Sequence changes in a designed minibinder against SirA from Halobacillus

The target is the sporulation inhibitor of replication protein SirA from Halobacillus, possibly a single domain of it: MQFAVYAVKRDVTEKYYYKVDLLKRFFEECHNFSSSPIYMNQLDYITTHFSFYDWLKKIHGNHTDLKERLFDCEINYDILDGKNCCCLFQCDSLWQAERVLFQPLRMCDQTFFIIEESGEHYGWISPLISQRLLS
The starting binder, a minibinder of 88 residues: MSAGEEFLQEVREEAEENGEDVEKSLEAEDQSLSVEYDPDSKMFAVEHERVDEDGNVAAELLFASPARANDLFLEVIRERIEELLEEL

The two are predicted to dock like this:
């Protein structure tokens, strides 16, 4: 199974919290129209830079599987000028994705939006501290 | 033992007894929570959905390991479950 992961700006996360279906459609269309300046400008506006490989390597240490599981997004980013706002993650199960990807992402002060390739799983990955305060 | 702990323990015990993943859900009018336990990885997977008055959906994905006695993720999941059980 494959997940697309996007680092979303905080004010955008707050505004679109209840718009997961809209965001899912938008991000999926970005893959379909990756050469469009309109979609890439909107993607640049709502996302932030995040070094996924460096963060995951910091958390997991010498796990060799990261290079075989973590890929750059297939979106053409010429307009983004080297900004890395998304990644693709290959895994065998949701549990592997949780252990290797999602739990480490919750350990930083950044909110992410995820989309599983089949469309069965999509939603927010938020900092655990933020969720604890909502309790 | 709290109601939230009992719910999690029931999901885990059933999964370990059957040797396969078990999923159970709690549904309220404007929220739902799905809890799954994998007996091989020994981890809970939790999906928490909220619905506003217009029917728009927010989804949060949350996971925890009961093998770590001080897992903060497990505390958050228990609190979510107890909140939902009080709404039912």
């Amino acid at each position: 199974m494959q997940f697309a992961v996007y680092a979303v700006k905080r004010d955008v996360t707050e505004k679109y919290y209840y718009k997961v279906d809209l965001l899912k459609r938008f991000f999926e269309e970005c893959h379909n129209f990756s050469s469009s300046p309109i979609y890439m400008n909107q993607l640049d506006y709502i996302t932030t830079h995040f070094s996924f490989y460096d963060w995951l390597k910091k958390i997991h240490g010498n796990h060799t599987d990261l290079k075989e599981r973590l890929f750059d997004c297939e979106i053409n980013y010429d307009i983004l000028d080297g900004k890395n706002c998304c990644c693709l993650f290959q895994c065998d199960s949701l549990w592997q994705a949780e252990r290797v990807l999602f739990q480490p992402l919750r350990m930083c002060d950044q909110t992410f939006f995820i989309i599983e390739e089949s469309g069965e799983h999509y939603g927010w990955i938020s900092p655990l501290i933020s969720q604890r305060l909502l309790s | 033992m709290s109601a939230g702990e009992e719910f999690l323990q029931e999901v885990r015990e059933e999964a370990e007894e059957n040797g396969e993943d078990v999923e159970k859900s709690l549904e309220a009018e404007d929220q739902s929570l799905s809890v799954e336990y994998d007996p091989d990885s020994k981890m809970f997977a939790v999906e928490h959905e909220r619905v506003d008055e217009d029917g728009n959906v927010a989804a949060e994905l949350l996971f925890a390991s009961p093998a770590r006695a001080n897992d903060l993720f497990l505390e958050v999941i228990r609190e979510r479950i107890e909140e939902l059980l009080e709404e039912l």
The structures and the binding effects reported here were all predicted by computation; none was measured.

The first round tested the swap A64V, near the end of the binder's fourth strand. The starting design had no dependable predicted placement on the target, so no contacts could be assigned to A64. For binding to the target, A64V was predicted to be harmful, and the starting design remained the baseline. V64 had no reliable contacts either, so the contacts do not explain the drop.

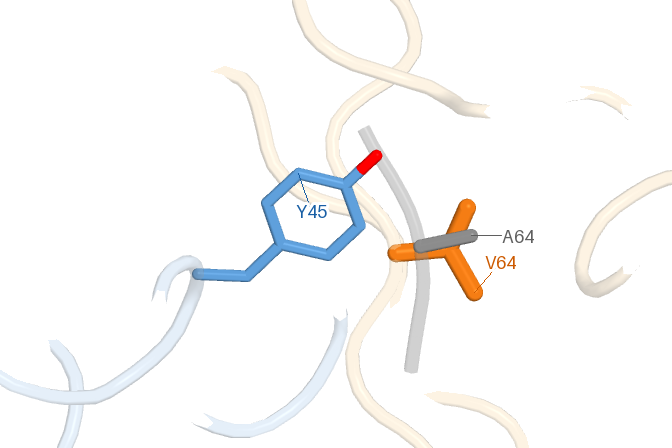
A64V near target residue Y45, with the old side chain in gray, the new one in orange, the target in blue and the old binder laid onto the new pose. The close-ups each come from a single predicted structure, whose polar contacts are dashed; the text follows the consensus of the predictions, so the two can differ.

The second round moved to the binder's second helix with V76Y, exchanging a small greasy side chain for a large aromatic one. V76 had no assignable partner in the baseline. The variant was predicted to be a looser binder of the target than the baseline, which stayed as it was. Y76 was not placed with confidence, and the cause remains open.

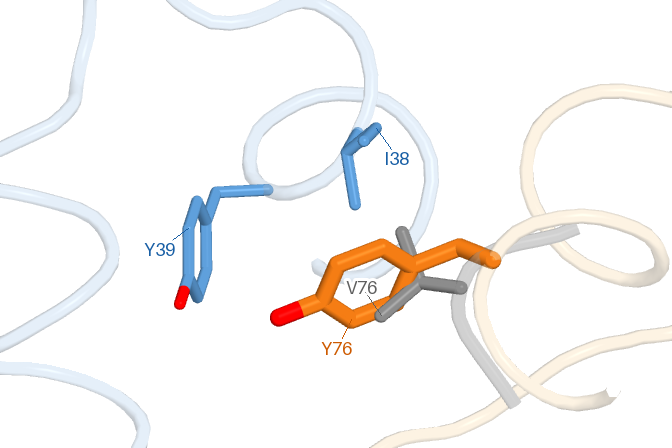
V76Y near target residues I38 and Y39, with the old binder laid onto the new pose.

The third round returned to the fourth strand with L61W, which replaced a mid-sized greasy residue with a much bulkier one. L61, too, lacked a trustworthy contact at this stage. With L61W, predicted target binding diminished, and the baseline was kept. No reliable contacts emerged for W61, so any reason would be a guess.

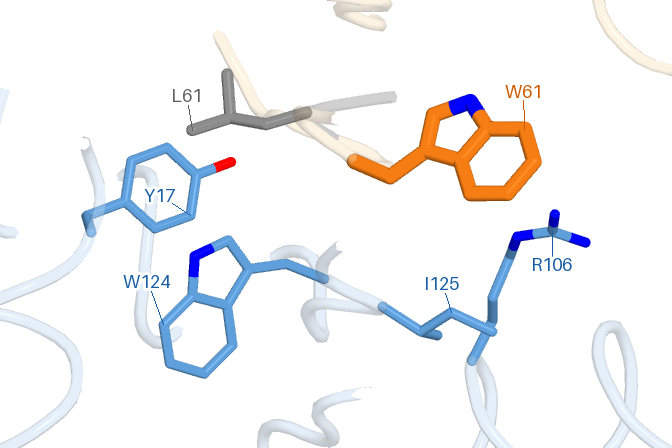
L61W near target residues Y17, R106, W124 and I125, with the old binder laid onto the new pose.

The fourth round tested L72E on the second helix, putting a negative charge where there had been a greasy side chain with no assignable contacts. For L72E, predicted binding to the target was far higher, and this variant became the baseline. The complex now had a confident placement, in which E72 lay against target L128 and R132 and formed a salt bridge with R132. The pairing of opposite charges probably contributed.

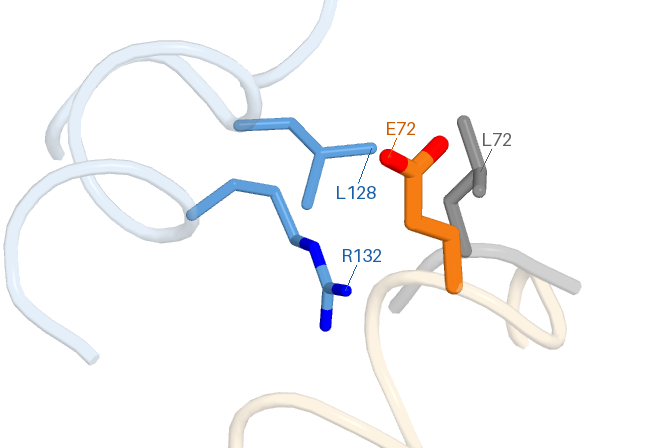
L72E near target residues L128 and R132.

The fifth round tested V57T on the fourth strand, a change from a greasy side chain to a polar one of similar size. V57 had been joined to target Y18 by hydrogen bonding between the two backbones. Introducing V57T was predicted to lower binding to the target by a wide margin, so V57 was retained. The confident placement disappeared, and the pairing with Y18 could no longer be relied on. Threonine can make the same backbone bond, so the contacts alone do not account for the loss.

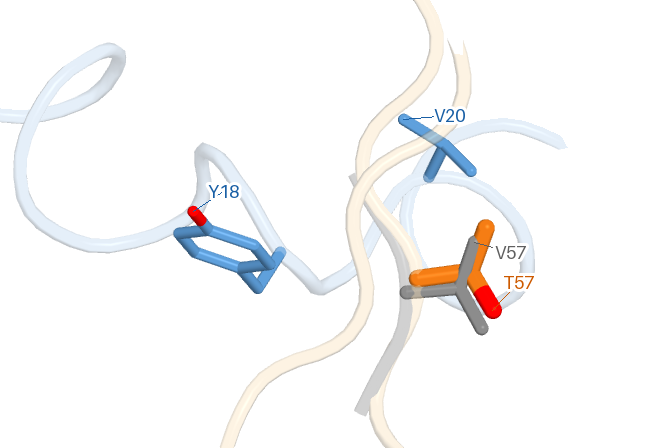
V57T near target residues Y18 and V20.

The sixth round shortened an acid on the fourth strand with E60D. E60 had made a hydrogen bond to target Y17 and rested against it. Following E60D, the binder was predicted to bind the target much more weakly, and E60 stayed. No dependable contact remained for D60. Aspartate keeps the charge but is shorter, so reduced reach is a plausible reason.

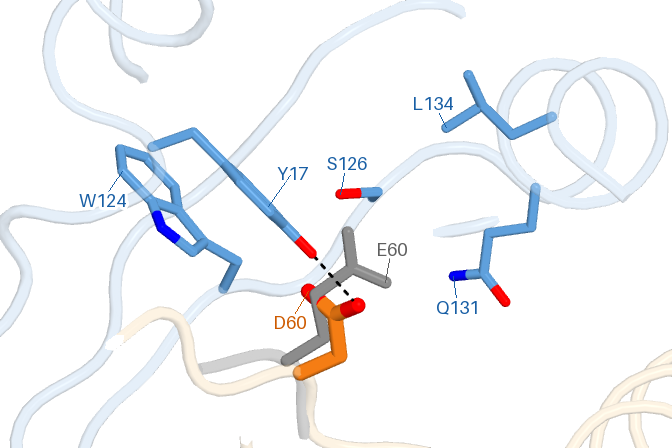
E60D near target residues Y17, W124, S126, Q131 and L134.

The seventh round placed a large aromatic side chain on the same strand with A59Y. The backbone of A59 had been hydrogen-bonded to that of target W124. For binding to the target, A59Y was predicted to be severely harmful, and A59 was kept. The confident placement was lost along with that backbone link. The added bulk may have been hard to fit where the two strands meet.

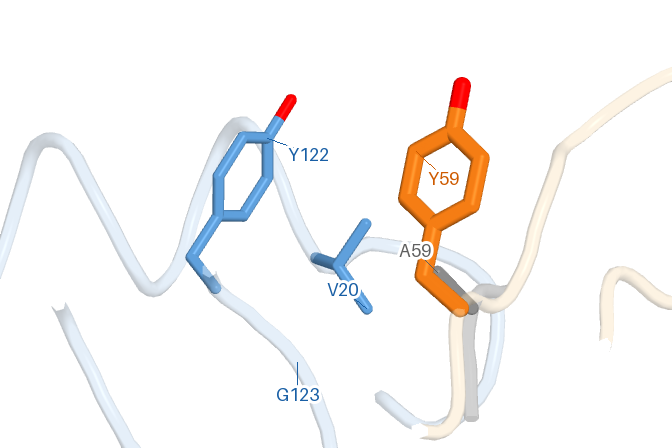
A59Y near target residues V20, Y122 and G123.

The eighth round changed three neighbors on the fourth strand together: V57A + E60L + L61V. V57 paired with the backbone of target Y18, E60 bonded to Y17, and L61 lay against I114, Y122 and G123 while its backbone paired with W124. The triple variant was predicted to be a far looser binder of the target than the baseline, which was unchanged. None of the three positions kept a dependable contact. Losing the acid at 60 and trimming the greasy side chain at 61 may both have hurt, but the round cannot separate them.

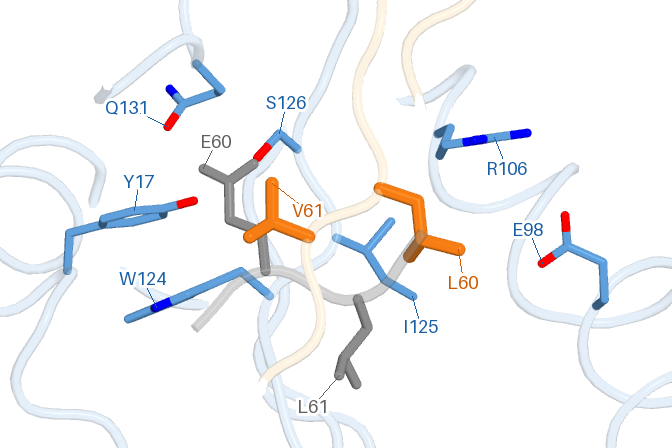
L61V and E60L near target residues Y17, E98, R106, W124, I125, S126 and Q131.

The ninth round combined L62M + E72G + E79D. L62, on the fourth strand, only grazed target Q131; on the second helix, E72 held its salt bridge with R132, and E79 brushed S135. With these swaps, predicted target binding diminished greatly, and the baseline stood. All three positions lost steady contact with the target. Binder D71 gained a salt bridge with target R106, but E47 and F63 lost their contacts with H121, and F63 also lost a backbone hydrogen bond to R106. Removing the charge that faced R132 is a likely contributor, though not an isolated one.

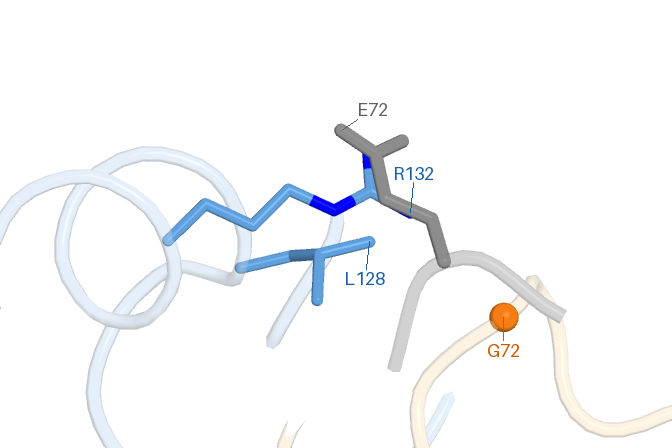
E72G near target residues L128 and R132.

The tenth round joined V51E + V57T + F73E. V51, on the third strand, made slight contact with target Y18; V57 paired with Y18 through the backbone; and F73, on the second helix, lay against R106 and L128. For the trio, predicted binding to the target was higher, and it became the baseline. T57 now paired through its backbone with Y18, K19 and V20, while E51 still only skimmed Y18. E73 kept its contact with R106 and L128 and added a salt bridge with R106 and a hydrogen bond to Q103, despite sitting near the like-charged E98. The new salt bridge may have helped, but credit cannot be divided among the three. V57T alone had been harmful in the earlier baseline, so its effect evidently depended on its surroundings.

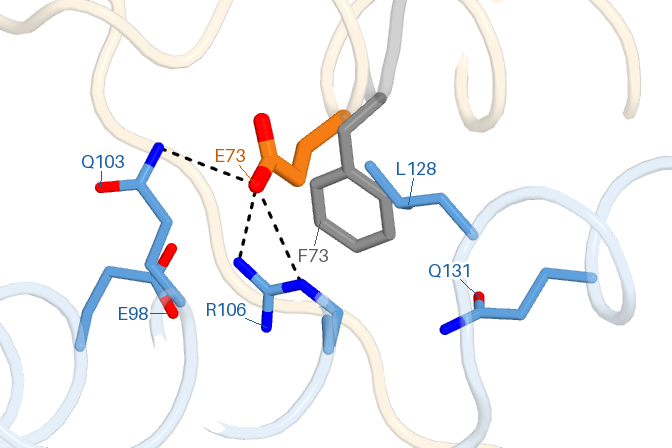
F73E near target residues E98, Q103, R106, L128 and Q131.

The eleventh round tried E60D again, now in the new baseline, where E60 hydrogen-bonded to target Y17 and S126. Introducing E60D was predicted to lower binding to the target sharply, so E60 was retained. D60 still reached Y17 but lost S126, again consistent with a shorter side chain. Contacts from binder L62 to R106, R68 to R99 and A69 to Q103 disappeared as well.

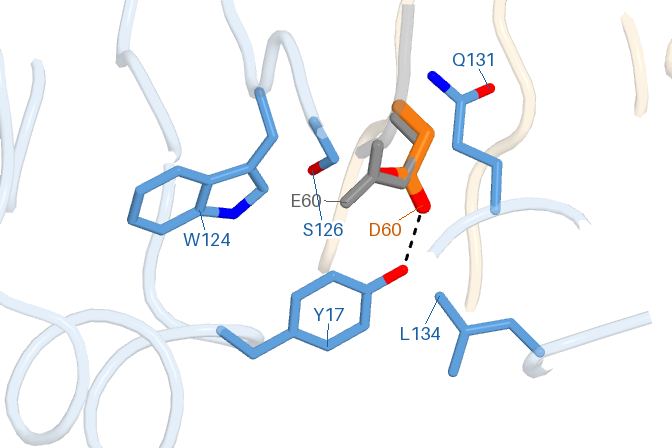
E60D, in the newer baseline, near target residues Y17, W124, S126, Q131 and L134.

The twelfth round made three conservative-looking changes: E51D + D52E + L61F. On the third strand, E51 touched target Y18 lightly and D52 lay against it. On the fourth, L61 covered I114, H121, Y122 and G123 and paired with the backbone of W124. Following these swaps, the binder was predicted to bind the target much more weakly, and the baseline was kept. The confident placement was lost. The larger ring at 61 may have fitted poorly, but the other two changes could equally have mattered.

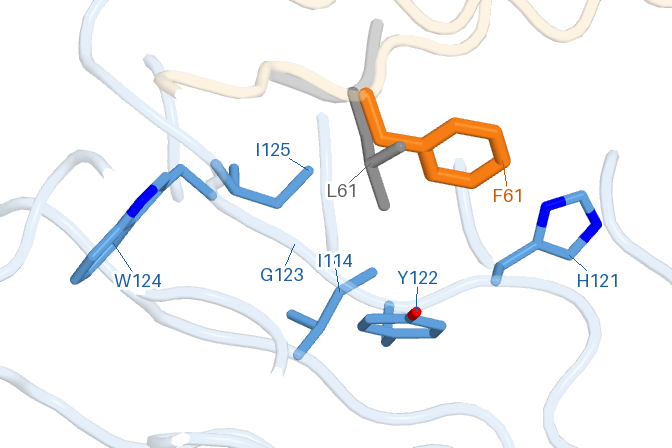
L61F near target residues I114, H121, Y122, G123, W124 and I125, with the variant laid onto the earlier design's pose.

The thirteenth round enlarged a third-strand residue with A45M. A45 had made only marginal contact with target L94 and H121. For binding to the target, A45M was predicted to be beneficial, and it was carried forward as the baseline. M45 lay firmly against H121, and binder S65 came to rest on W95. E60 lost its bonds to Y17 and S126, so those bonds were not indispensable in this setting. The longer greasy side chain probably helped by covering more of the target.

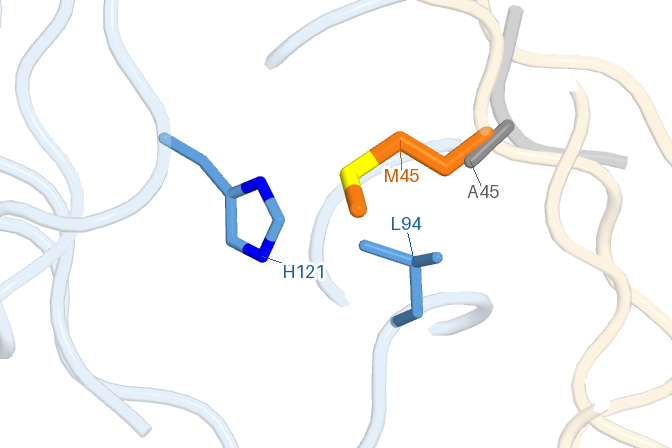
A45M near target residues L94 and H121.

The fourteenth round combined L61Q + R68Q + E83A. L61 lay against target Y122 and G123 and paired with the backbone of W124; R68, in a loop, rested on W95; and E83, on the second helix, just met S135. The variant was predicted to be a far looser binder of the target than the baseline, which remained in place. Q61 kept the W124 pairing, touched I114 and hydrogen-bonded to the backbone of Y122, yet R68's contact with W95 and N70's hydrogen bond to E98 were lost. Burying a polar side chain at 61 may have been costly, although the other swaps may share the blame.

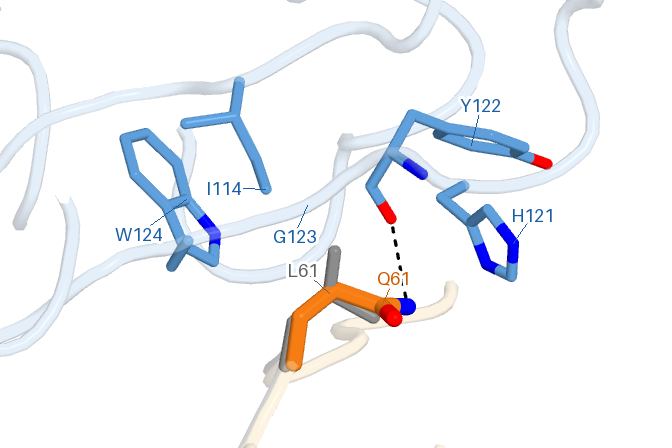
L61Q near target residues I114, H121, Y122, G123 and W124.

The fifteenth round tested E47A on the third strand, removing an acid that made only faint contact with target Y122. With E47A, predicted target binding diminished severely, and E47 was kept. A47 had no dependable contact. So slight a contact does not explain so large a loss.

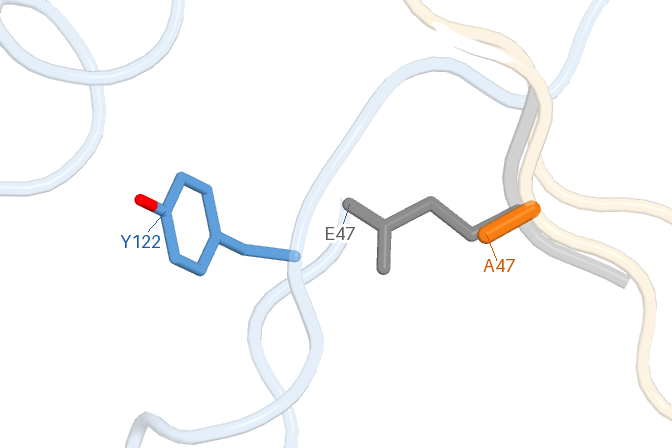
E47A near target residue Y122, with the variant laid onto the earlier design's pose.

The sixteenth round combined D52Y + A59V + L61S. D52 lay against target Y18, A59 paired with the backbone of W124, and L61 did the same while covering Y122 and G123. For this trio, predicted binding to the target was far lower, and the baseline held. None of the three kept a reliable contact. Serine offers little greasy surface at 61, a plausible but unisolated cause.

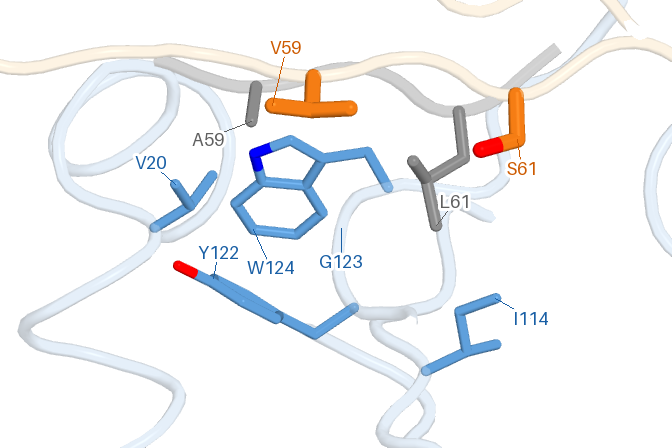
L61S and A59V near target residues V20, I114, Y122, G123 and W124.

The seventeenth round combined E47D + N70G + E72Y. E47 skimmed target Y122, N70 in its loop hydrogen-bonded to E98, and E72 lay against L128. Introducing the three was predicted to lower binding to the target greatly, and the baseline was not replaced. D47 gained a hydrogen bond to H121, and Y72 touched L128, Q131 and R132, so the new residues made more contact than the old. Against that, N70's bond to E98, E75's salt bridge with R132 and the contacts of S65 and R68 with W95 all vanished. Those losses may have outweighed the gains.

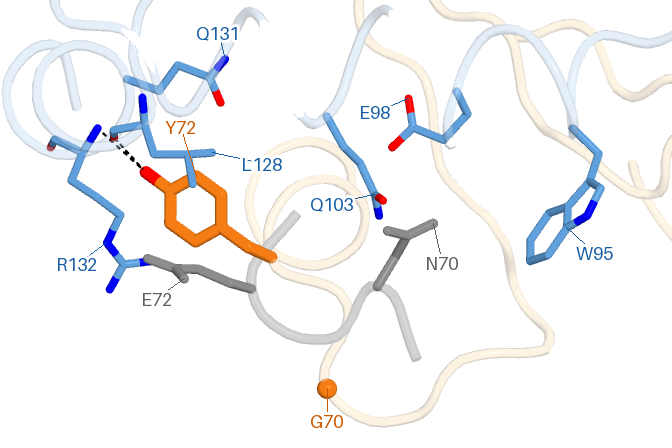
E72Y and N70G near target residues W95, E98, Q103, L128, Q131 and R132.

The best design overall was therefore the one reached with A45M, carrying L72E, V51E, V57T, F73E and A45M relative to the start, and predicted to bind far better than the starting design: MSAGEEFLQEVREEAEENGEDVEKSLEAEDQSLSVEYDPDSKMFMVEHEREDEDGNTAAELLFASPARANDEELEVIRERIEELLEEL

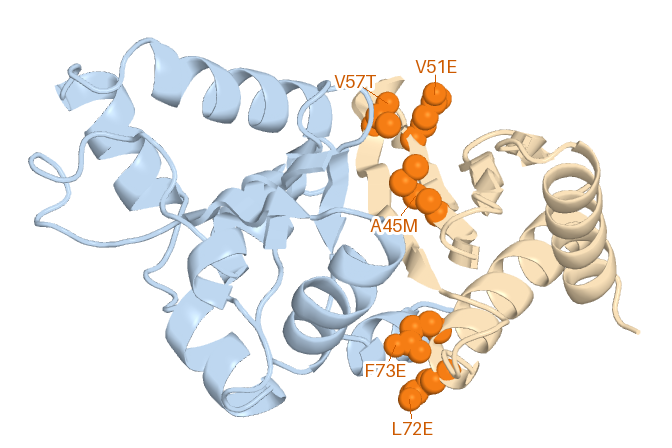
The whole final complex, with the target in pale blue, the binder in pale orange and the side chains that differ from the start as orange spheres.

The predictions favor a binder that lays its fourth strand along the target and sets an acidic helix beside the target's arginines. On that strand, positions 57, 59 and 61 pair with the backbones of target Y18, V20 and W124. Position 59 is best left as alanine: tyrosine failed alone, and valine failed in a group. Position 61 favors leucine against Y122 and G123; tryptophan failed alone, while valine, phenylalanine, glutamine and serine failed only alongside other changes. Threonine at 57 suits the final design but failed by itself in an earlier one. Glutamate at 60 is worth keeping, since aspartate failed twice, even though its contacts came and went.

On the second helix, glutamate at 72 gave a large predicted gain, and glycine and tyrosine there failed in combinations. In the final model, E75 and E79 form salt bridges with target R132, and E73 forms one with R106. Acids should still be placed with care near target E98. Greasy side chains suit the patch around L94, W95, F102 and H121, where M43, M45 and F63 lie. On the third strand, E47 should stay for reasons its contacts do not reveal, and D52 is safer unchanged, though its replacements were never tested alone. Above all, the predictions warn against bulk at position 59 and against treating a higher number of contacts as proof of better binding.